The target was the Cupin 2 conserved barrel domain-containing protein from Actinomycetes.

Its sequence was: MPSASRSTTPVGIDLDIVEGRYAELGDYTVAFETFKTDLDVTPYFHGLPGDVCSCKHLGYVTAGQITFRWPDHEETYVEGDAYVAGPGHSPLIAAGTSTVEFTRTADLQPVMEVIGRNIDAMAEARS

The minibinder started as: SSPGFDSLSPPEQRAVLEYHRQSKQLKREVRRWARRQGLSRAEFRAAWRRALFLLRVAFFAGH

Predicted structure:
Amino acid sequence: MPSASRSTTPVGIDLDIVEGRYAELGDYTVAFETFKTDLDVTPYFHGLPGDVCSCKHLGYVTAGQITFRWPDHEETYVEGDAYVAGPGHSPLIAAGTSTVEFTRTADLQPVMEVIGRNIDAMAEARS
Amino acid sequence: SSPGFDSLSPPEQRAVLEYHRQSKQLKREVRRWARRQGLSRAEFRAAWRRALFLLRVAFFAGH
Repeated sequence: MPSASRSTTPVGIDLDIVEGRYAELGDYTVAFETFKTDLDVTPYFHGLPGDVCSCKHLGYVTAGQITFRWPDHEETYVEGDAYVAGPGHSPLIAAGTSTVEFTRTADLQPVMEVIGRNIDAMAEARS
Repeated sequence: SSPGFDSLSPPEQRAVLEYHRQSKQLKREVRRWARRQGLSRAEFRAAWRRALFLLRVAFFAGH
């Protein structure tokens, strides 16, 4: 019953680095994202356990590529790949990449609060 | 403390500043809406947290 399409899901964020469209599907948040620049997500995880993402993501690369980094290995996925990115990762995304990704909303929410605090702190402390 | 703003690339710096601006504007909009609906302080905070969650997802869900 619950479903979403990229074309009909409203834009939630439109920044110089990413356009994102988001919907809740039952217990999951689906994200349709297009990345406009190369992006290393690591700085935004400061304060989480191990300074890494604590969520499990189920995703599909619709264009471009994304690399998930763990302390001892990396995995790169390209257009047409479906993936499961377990917790403990830090993503590196190539410009032009688009994805659809599912994450349990309850697991995502506390991670988002930390990331938002980091972004706000960066903006407030700029030198 | 958070990683330094100066270590970010120019488009990241612009995105961080724009996110911060959007989050402040969104808070004002949600507060205005909550006032019109007669919501309690707790109800406003819940509405604000939900709205902010959607804004923050763009930085993380794509990893």

Nothing was measured at the bench: all structures and effects on binding were computed predictions.

The first candidate combined p.Arg14Trp in the binder's first helix with p.Leu54Gly in its second, and it scored below the starting design. Arg14 had formed a salt bridge with target Asp16, while Leu54 had only grazed target Tyr22. The edited binder could not be placed reliably. Losing the charge pair or loosening a helix with glycine might have been responsible, but the two edits could not be judged separately.

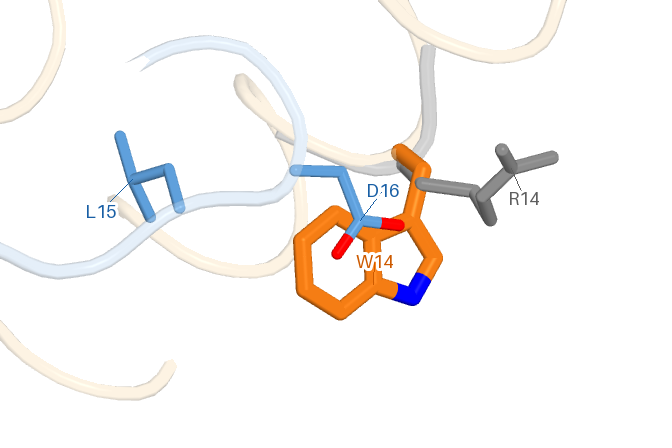
The p.Arg14Trp variant is laid onto the earlier pose near target Leu15 and Asp16, with the old side chain gray, the new one orange and target residues blue. The close-ups each come from a single predicted structure, whose polar contacts are dashed; only those that persist from model to model count as bonds in the text.

Next came p.Ala15Gly in the first helix, which the calculation disfavored. The alanine had rested against target Leu15 and Ile17, and with glycine the binder's position became uncertain. Removing the methyl group probably cost both hydrophobic contact and helix stability.

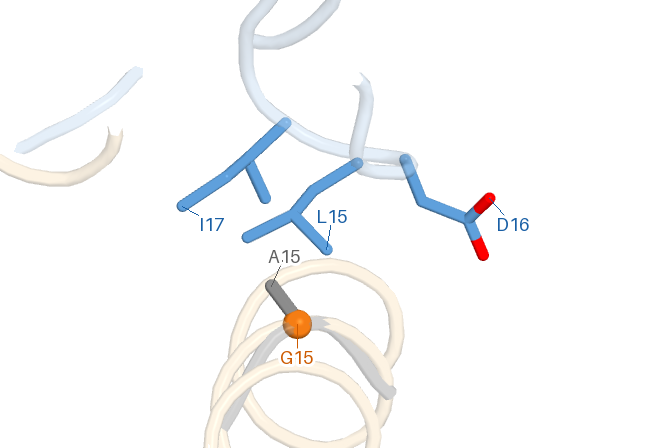
The edit p.Ala15Gly is shown with target Leu15, Asp16 and Ile17.

At the binder's N-terminus, p.Ser1Gly left predicted affinity about the same. A backbone hydrogen bond to target His46 gave way to a glancing contact, which suggested that the bond contributed little. The starting sequence remained the working design.

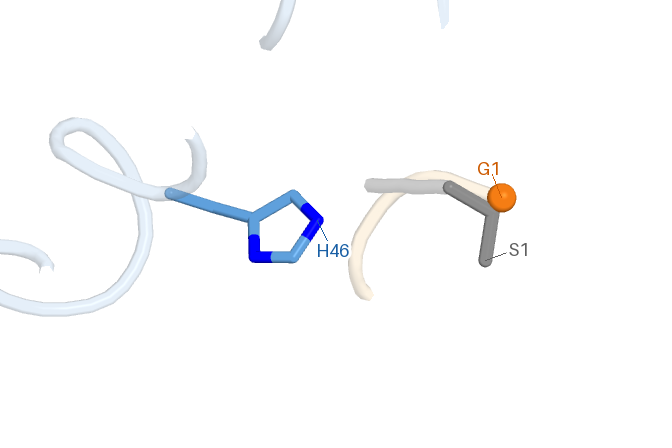
The edit p.Ser1Gly appears beside target His46.

With p.Pro11Tyr, early in the first helix, the modelled interaction got weaker. Proline had sat against target Thr37, whereas the tyrosine candidate had no dependable placement. The aromatic ring may have been too bulky for this spot.

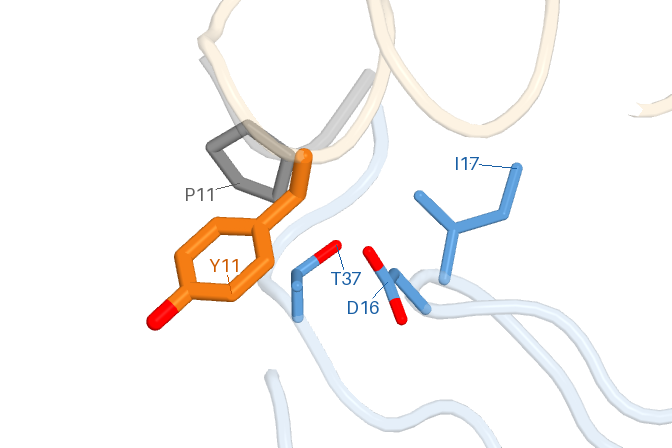
Target Asp16, Ile17 and Thr37 are drawn around p.Pro11Tyr.

Further along that helix, p.Val16Trp decreased predicted affinity. Valine had nestled against Ile119, Met122 and Ala123 on a target helix. No convincing arrangement emerged for tryptophan, plausibly because this hydrophobic patch had room only for a compact side chain.

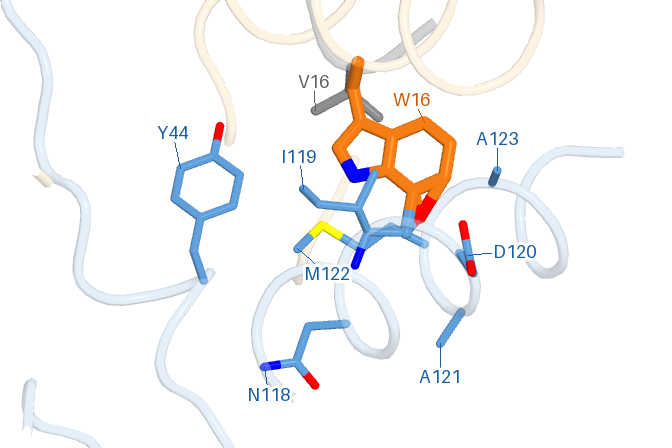
The edit p.Val16Trp is shown with target residues including Ile119, Met122 and Ala123.

The next candidate paired p.Ala15Phe in the first helix with p.Arg56Gln in the second, and it scored far above the working design. Phe15 kept alanine's contacts with target Leu15 and Ile17 and also reached Ile13 and Ile119. Arg56 had lain against target Met112, Glu113 and Gly116, of which glutamine retained only Met112.

Elsewhere, binder Ser23 gained a hydrogen bond to target Asp120, and binder Phe60 met target Gly116. Binder Ala58 left target Ile13, and binder Phe59 left target Leu15 and Ile119. The new ring seemed to take over that hydrophobic surface, bridging the target's strand and helix, although neither edit was tried alone. Both were carried forward.

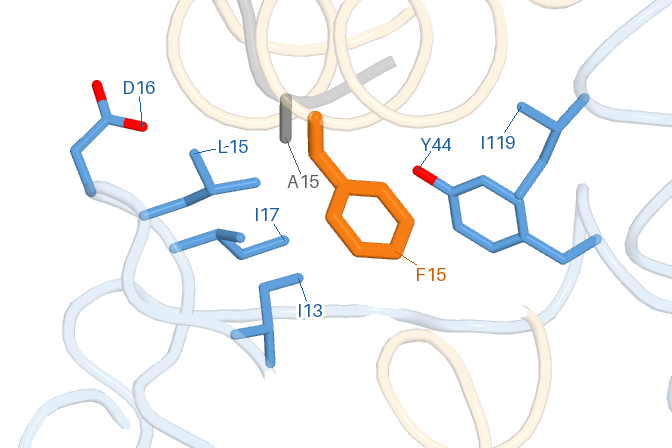
The edit p.Ala15Phe appears among target residues including Ile13, Leu15, Ile17 and Ile119.

In the second helix, p.Ala58Arg was favored by the calculation. Alanine had by then touched only target Gly12, and arginine added target Tyr22. Its long chain and flat guanidinium group can lie against an aromatic ring, which may have supplied the gain. The edit joined the working design.

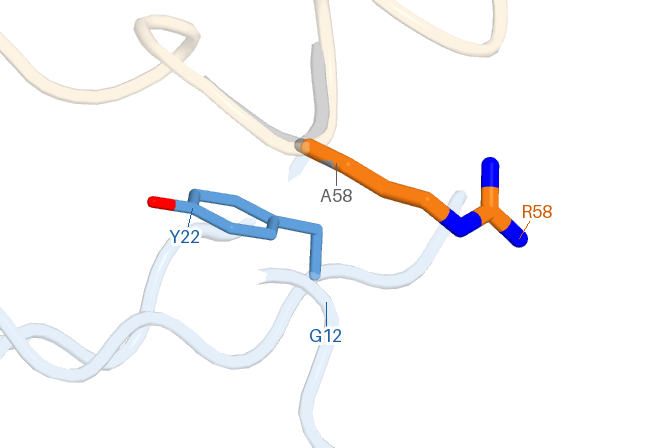
Target Gly12 and Tyr22 are drawn beside p.Ala58Arg.

Nearby, p.Gln56Ala made the modelled interaction weaker. Alanine still touched target Met112 but lacked glutamine's hydrogen bond to that residue's backbone, and binder Phe60 lost contact with target Gly116. New contacts from binder Tyr19 to target Asp120 and binder Gly62 to target Glu33 evidently did not compensate. A methyl group may have been too small to support the local packing, so the missing bond was not necessarily the cause.

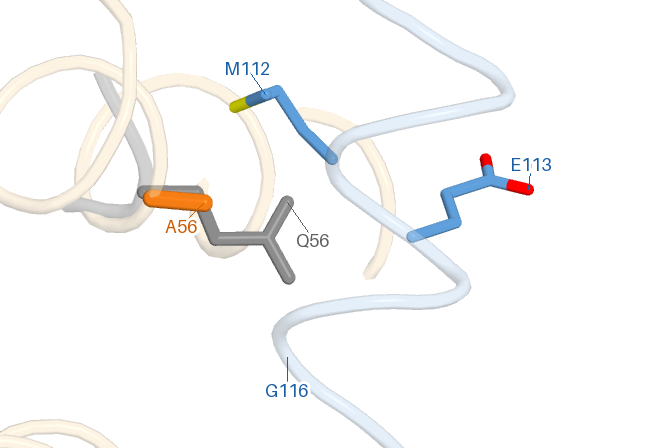
The edit p.Gln56Ala is shown with target Met112, Glu113 and Gly116.

When p.Tyr19Ser in the first helix was combined with p.Phe59Leu in the second, predicted affinity decreased sharply. Tyr19 had covered target Gly116 and Ile119, and Phe59 had leaned on target Ile13. Without these rings, the complex could not be modelled with confidence. Lost hydrophobic coverage was a likely cause, though each edit's share remained unknown.

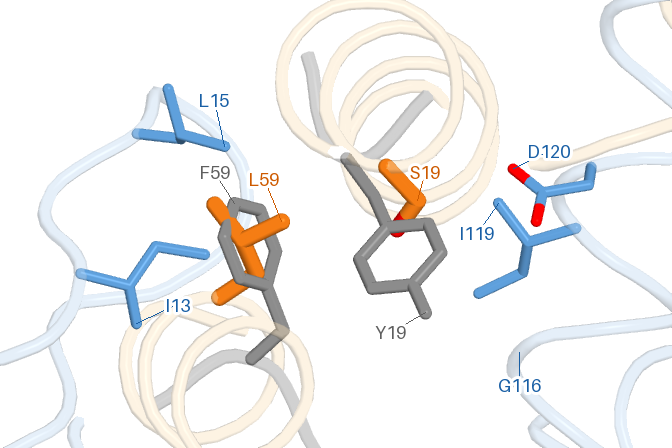
The variant with p.Tyr19Ser and p.Phe59Leu is laid onto the earlier pose near target Ile13, Gly116 and Ile119.

The candidate carrying p.Leu17Asp, in the first helix, scored about level with the working design. Leucine's packing against target Arg126 became a salt bridge, while binder Ser2 reached target Asn118 and Met122, and binder Pro3 also met Met122. The cost of stripping water from the charges may have offset these additions. Leucine stayed.

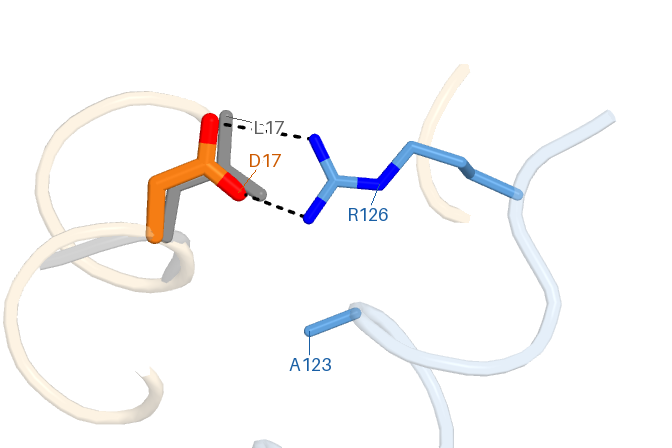
The edit p.Leu17Asp appears beside target Ala123 and Arg126.

Together, p.Gln56Ala and p.Val57Met in the second helix made the modelled interaction much weaker. The hydrogen bond to target Met112 disappeared again, as did binder Phe60's contact with target Gly116. Val57 had fitted against target Tyr22 and Met112, but methionine merely brushed target Leu108. Since p.Gln56Ala alone had cost less, the methionine probably added to the loss, its flexible chain failing to replace the compact, branched valine.

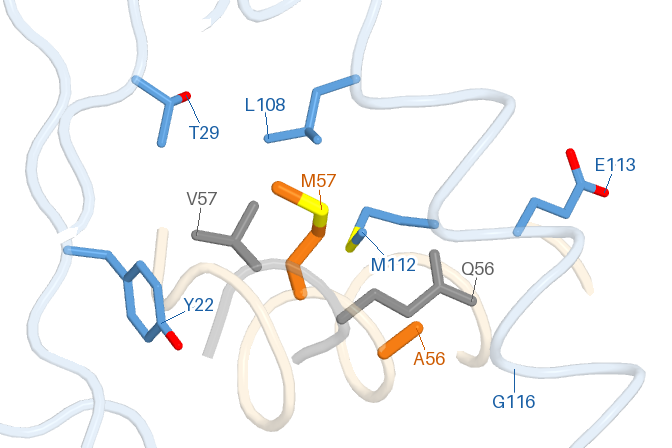
The edits p.Gln56Ala and p.Val57Met are shown with target residues including Tyr22, Leu108 and Met112.

Back in the first helix, the calculation disfavored p.Glu12Gln. Both side chains lay against target Leu39, but glutamate hydrogen-bonded to target Tyr44, whereas glutamine bonded to the backbone of target Asp40. A charged carboxylate is a good acceptor for a tyrosine hydroxyl, and the substitute bond was apparently worth less.

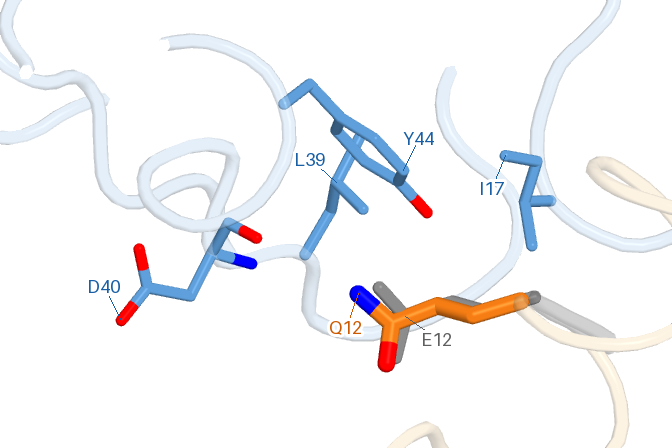
Target Ile17, Leu39, Asp40 and Tyr44 are drawn around p.Glu12Gln.

With p.Gln56Asn in the second helix, predicted affinity was essentially unchanged. Asparagine stayed against target Met112 without the backbone hydrogen bond. Binder Tyr19 gained target Asp120, while binder Phe5 and Phe15 lost target Met122 and Leu15, respectively. The bond thus looked dispensable, and alanine's earlier shortfall more likely reflected packing, since asparagine preserved binder Phe60's contact with target Gly116. Glutamine was retained.

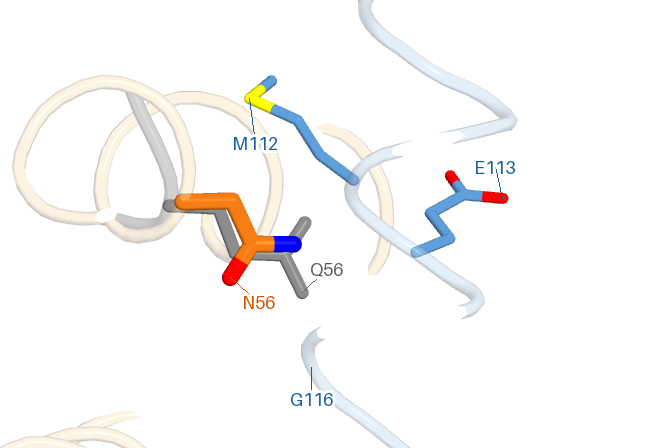
The edit p.Gln56Asn appears with target Met112, Glu113 and Gly116.

In the binder's C-terminal tail, p.Ala61Gly increased predicted affinity. Alanine had pressed on target Tyr22, while glycine only skimmed target Tyr22, Thr29, Ala31, Leu108 and Met112. Binder Pro3 gained contact with target Met122, and binder Pro11 with target Asp16 and Ile17. The local contacts did not readily explain the gain, though glycine's flexibility may have let the tail settle more comfortably. This edit entered the working design.

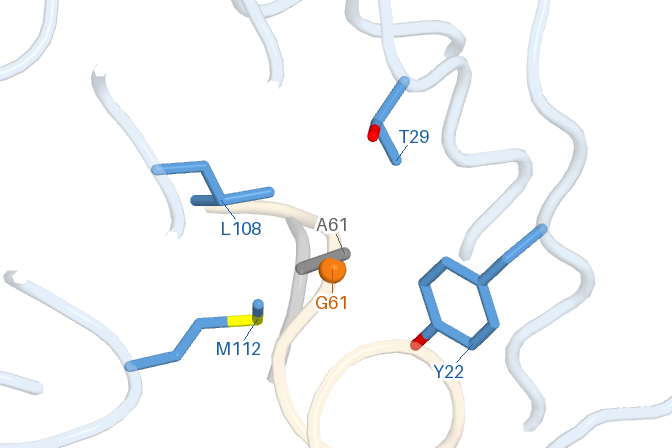
The edit p.Ala61Gly is shown among target Tyr22, Thr29, Leu108 and Met112.

The first-helix edit p.Pro11Ala made no appreciable difference to the modelled interaction and was not kept. Alanine held proline's contacts with target Asp16 and Ile17 but lost Thr37, and binder Pro3 slipped from target Met122. Taken with the tyrosine result, this suggested that small size mattered more than the proline ring itself.

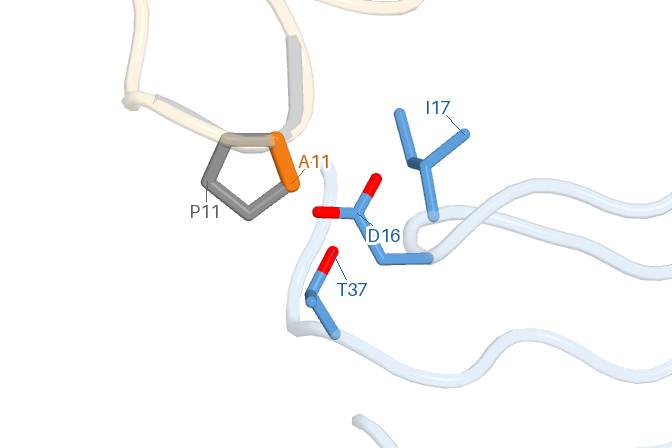
Target Asp16, Ile17 and Thr37 are drawn beside p.Pro11Ala.

A candidate with p.Gly62Asn in the tail scored below the working design. Glycine had lightly touched target Tyr22, Ala31, Glu33 and Glu101. Asparagine hydrogen-bonded to the backbones of target Thr29 and Glu101, lay against target Ala31, Glu101 and Thr103, and bonded through its own backbone to target His57. However, binder His63 lost its backbone bond to target Glu101, and binder Pro11 and Arg14 lost packing against target Ile17 and Asp16, respectively. Fitting a side chain among these strands may have displaced more useful contacts.

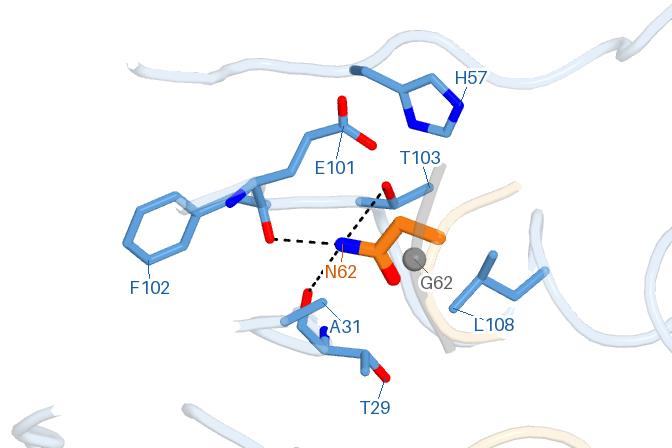
The edit p.Gly62Asn appears with target residues including Thr29, Ala31, His57, Glu101 and Thr103.

In the first helix, p.His20Asn was disfavored by the calculation. Histidine had hydrogen-bonded to target Asp120 while lying across Asp120, Ala123 and Glu124. Asparagine kept the bond but rested only on Ala123. Binder Tyr19 gained target Asp120, and binder Phe60 lost target Gly116. The imidazole ring's surface therefore seemed to matter beyond its hydrogen bond.

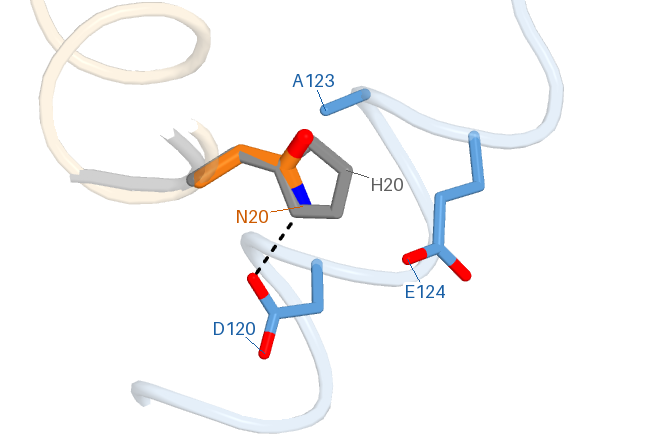
The edit p.His20Asn is shown with target Asp120, Ala123 and Glu124.

The best design overall carried p.Ala15Phe, p.Arg56Gln, p.Ala58Arg and p.Ala61Gly, and in the predictions it scored far above the start.

Its sequence was: SSPGFDSLSPPEQRFVLEYHRQSKQLKREVRRWARRQGLSRAEFRAAWRRALFLLQVRFFGGH

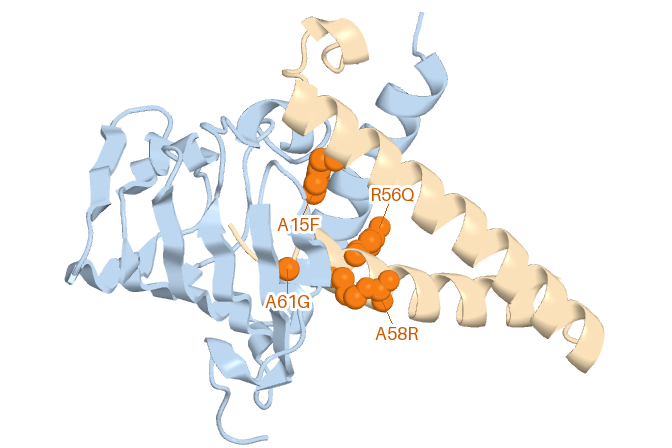
The whole final complex is shown with the target pale blue, the binder pale orange and the side chains that differ from the start as orange spheres.

So what did this target want? The predictions favored a hydrophobic center, with binder Phe15 spanning target Ile13, Leu15, Ile17 and Ile119, although that residue arrived together with Gln56. Around it, the binder's aromatic Tyr19 and Phe60 covered the target helix at Gly116 and Ile119, and binder Phe59 covered target Ile13. Compact valines suited binder positions 16 and 57.

Among the binder's polar residues, the calculation preferred glutamate at 12 for target Tyr44, histidine at 20 for the surface around target Asp120, arginine at 58 near target Gly12, and either amide at 56 against target Met112. Glycines were favored at 61 and 62, leading into binder His63, which hydrogen-bonded to target Glu33, His57 and Glu101. Binder positions 1, 11 and 17 tolerated glycine, alanine and aspartate, respectively.

The predictions argued against large rings at binder positions 11 and 16, glycine at 15, alanine at 56 and probably methionine at 57. They also disfavored replacing Tyr19 and Phe59 together, or Arg14 and Leu54 together. Added polar contacts did not guarantee a predicted gain, and a side chain's fit to the available space appeared to matter more.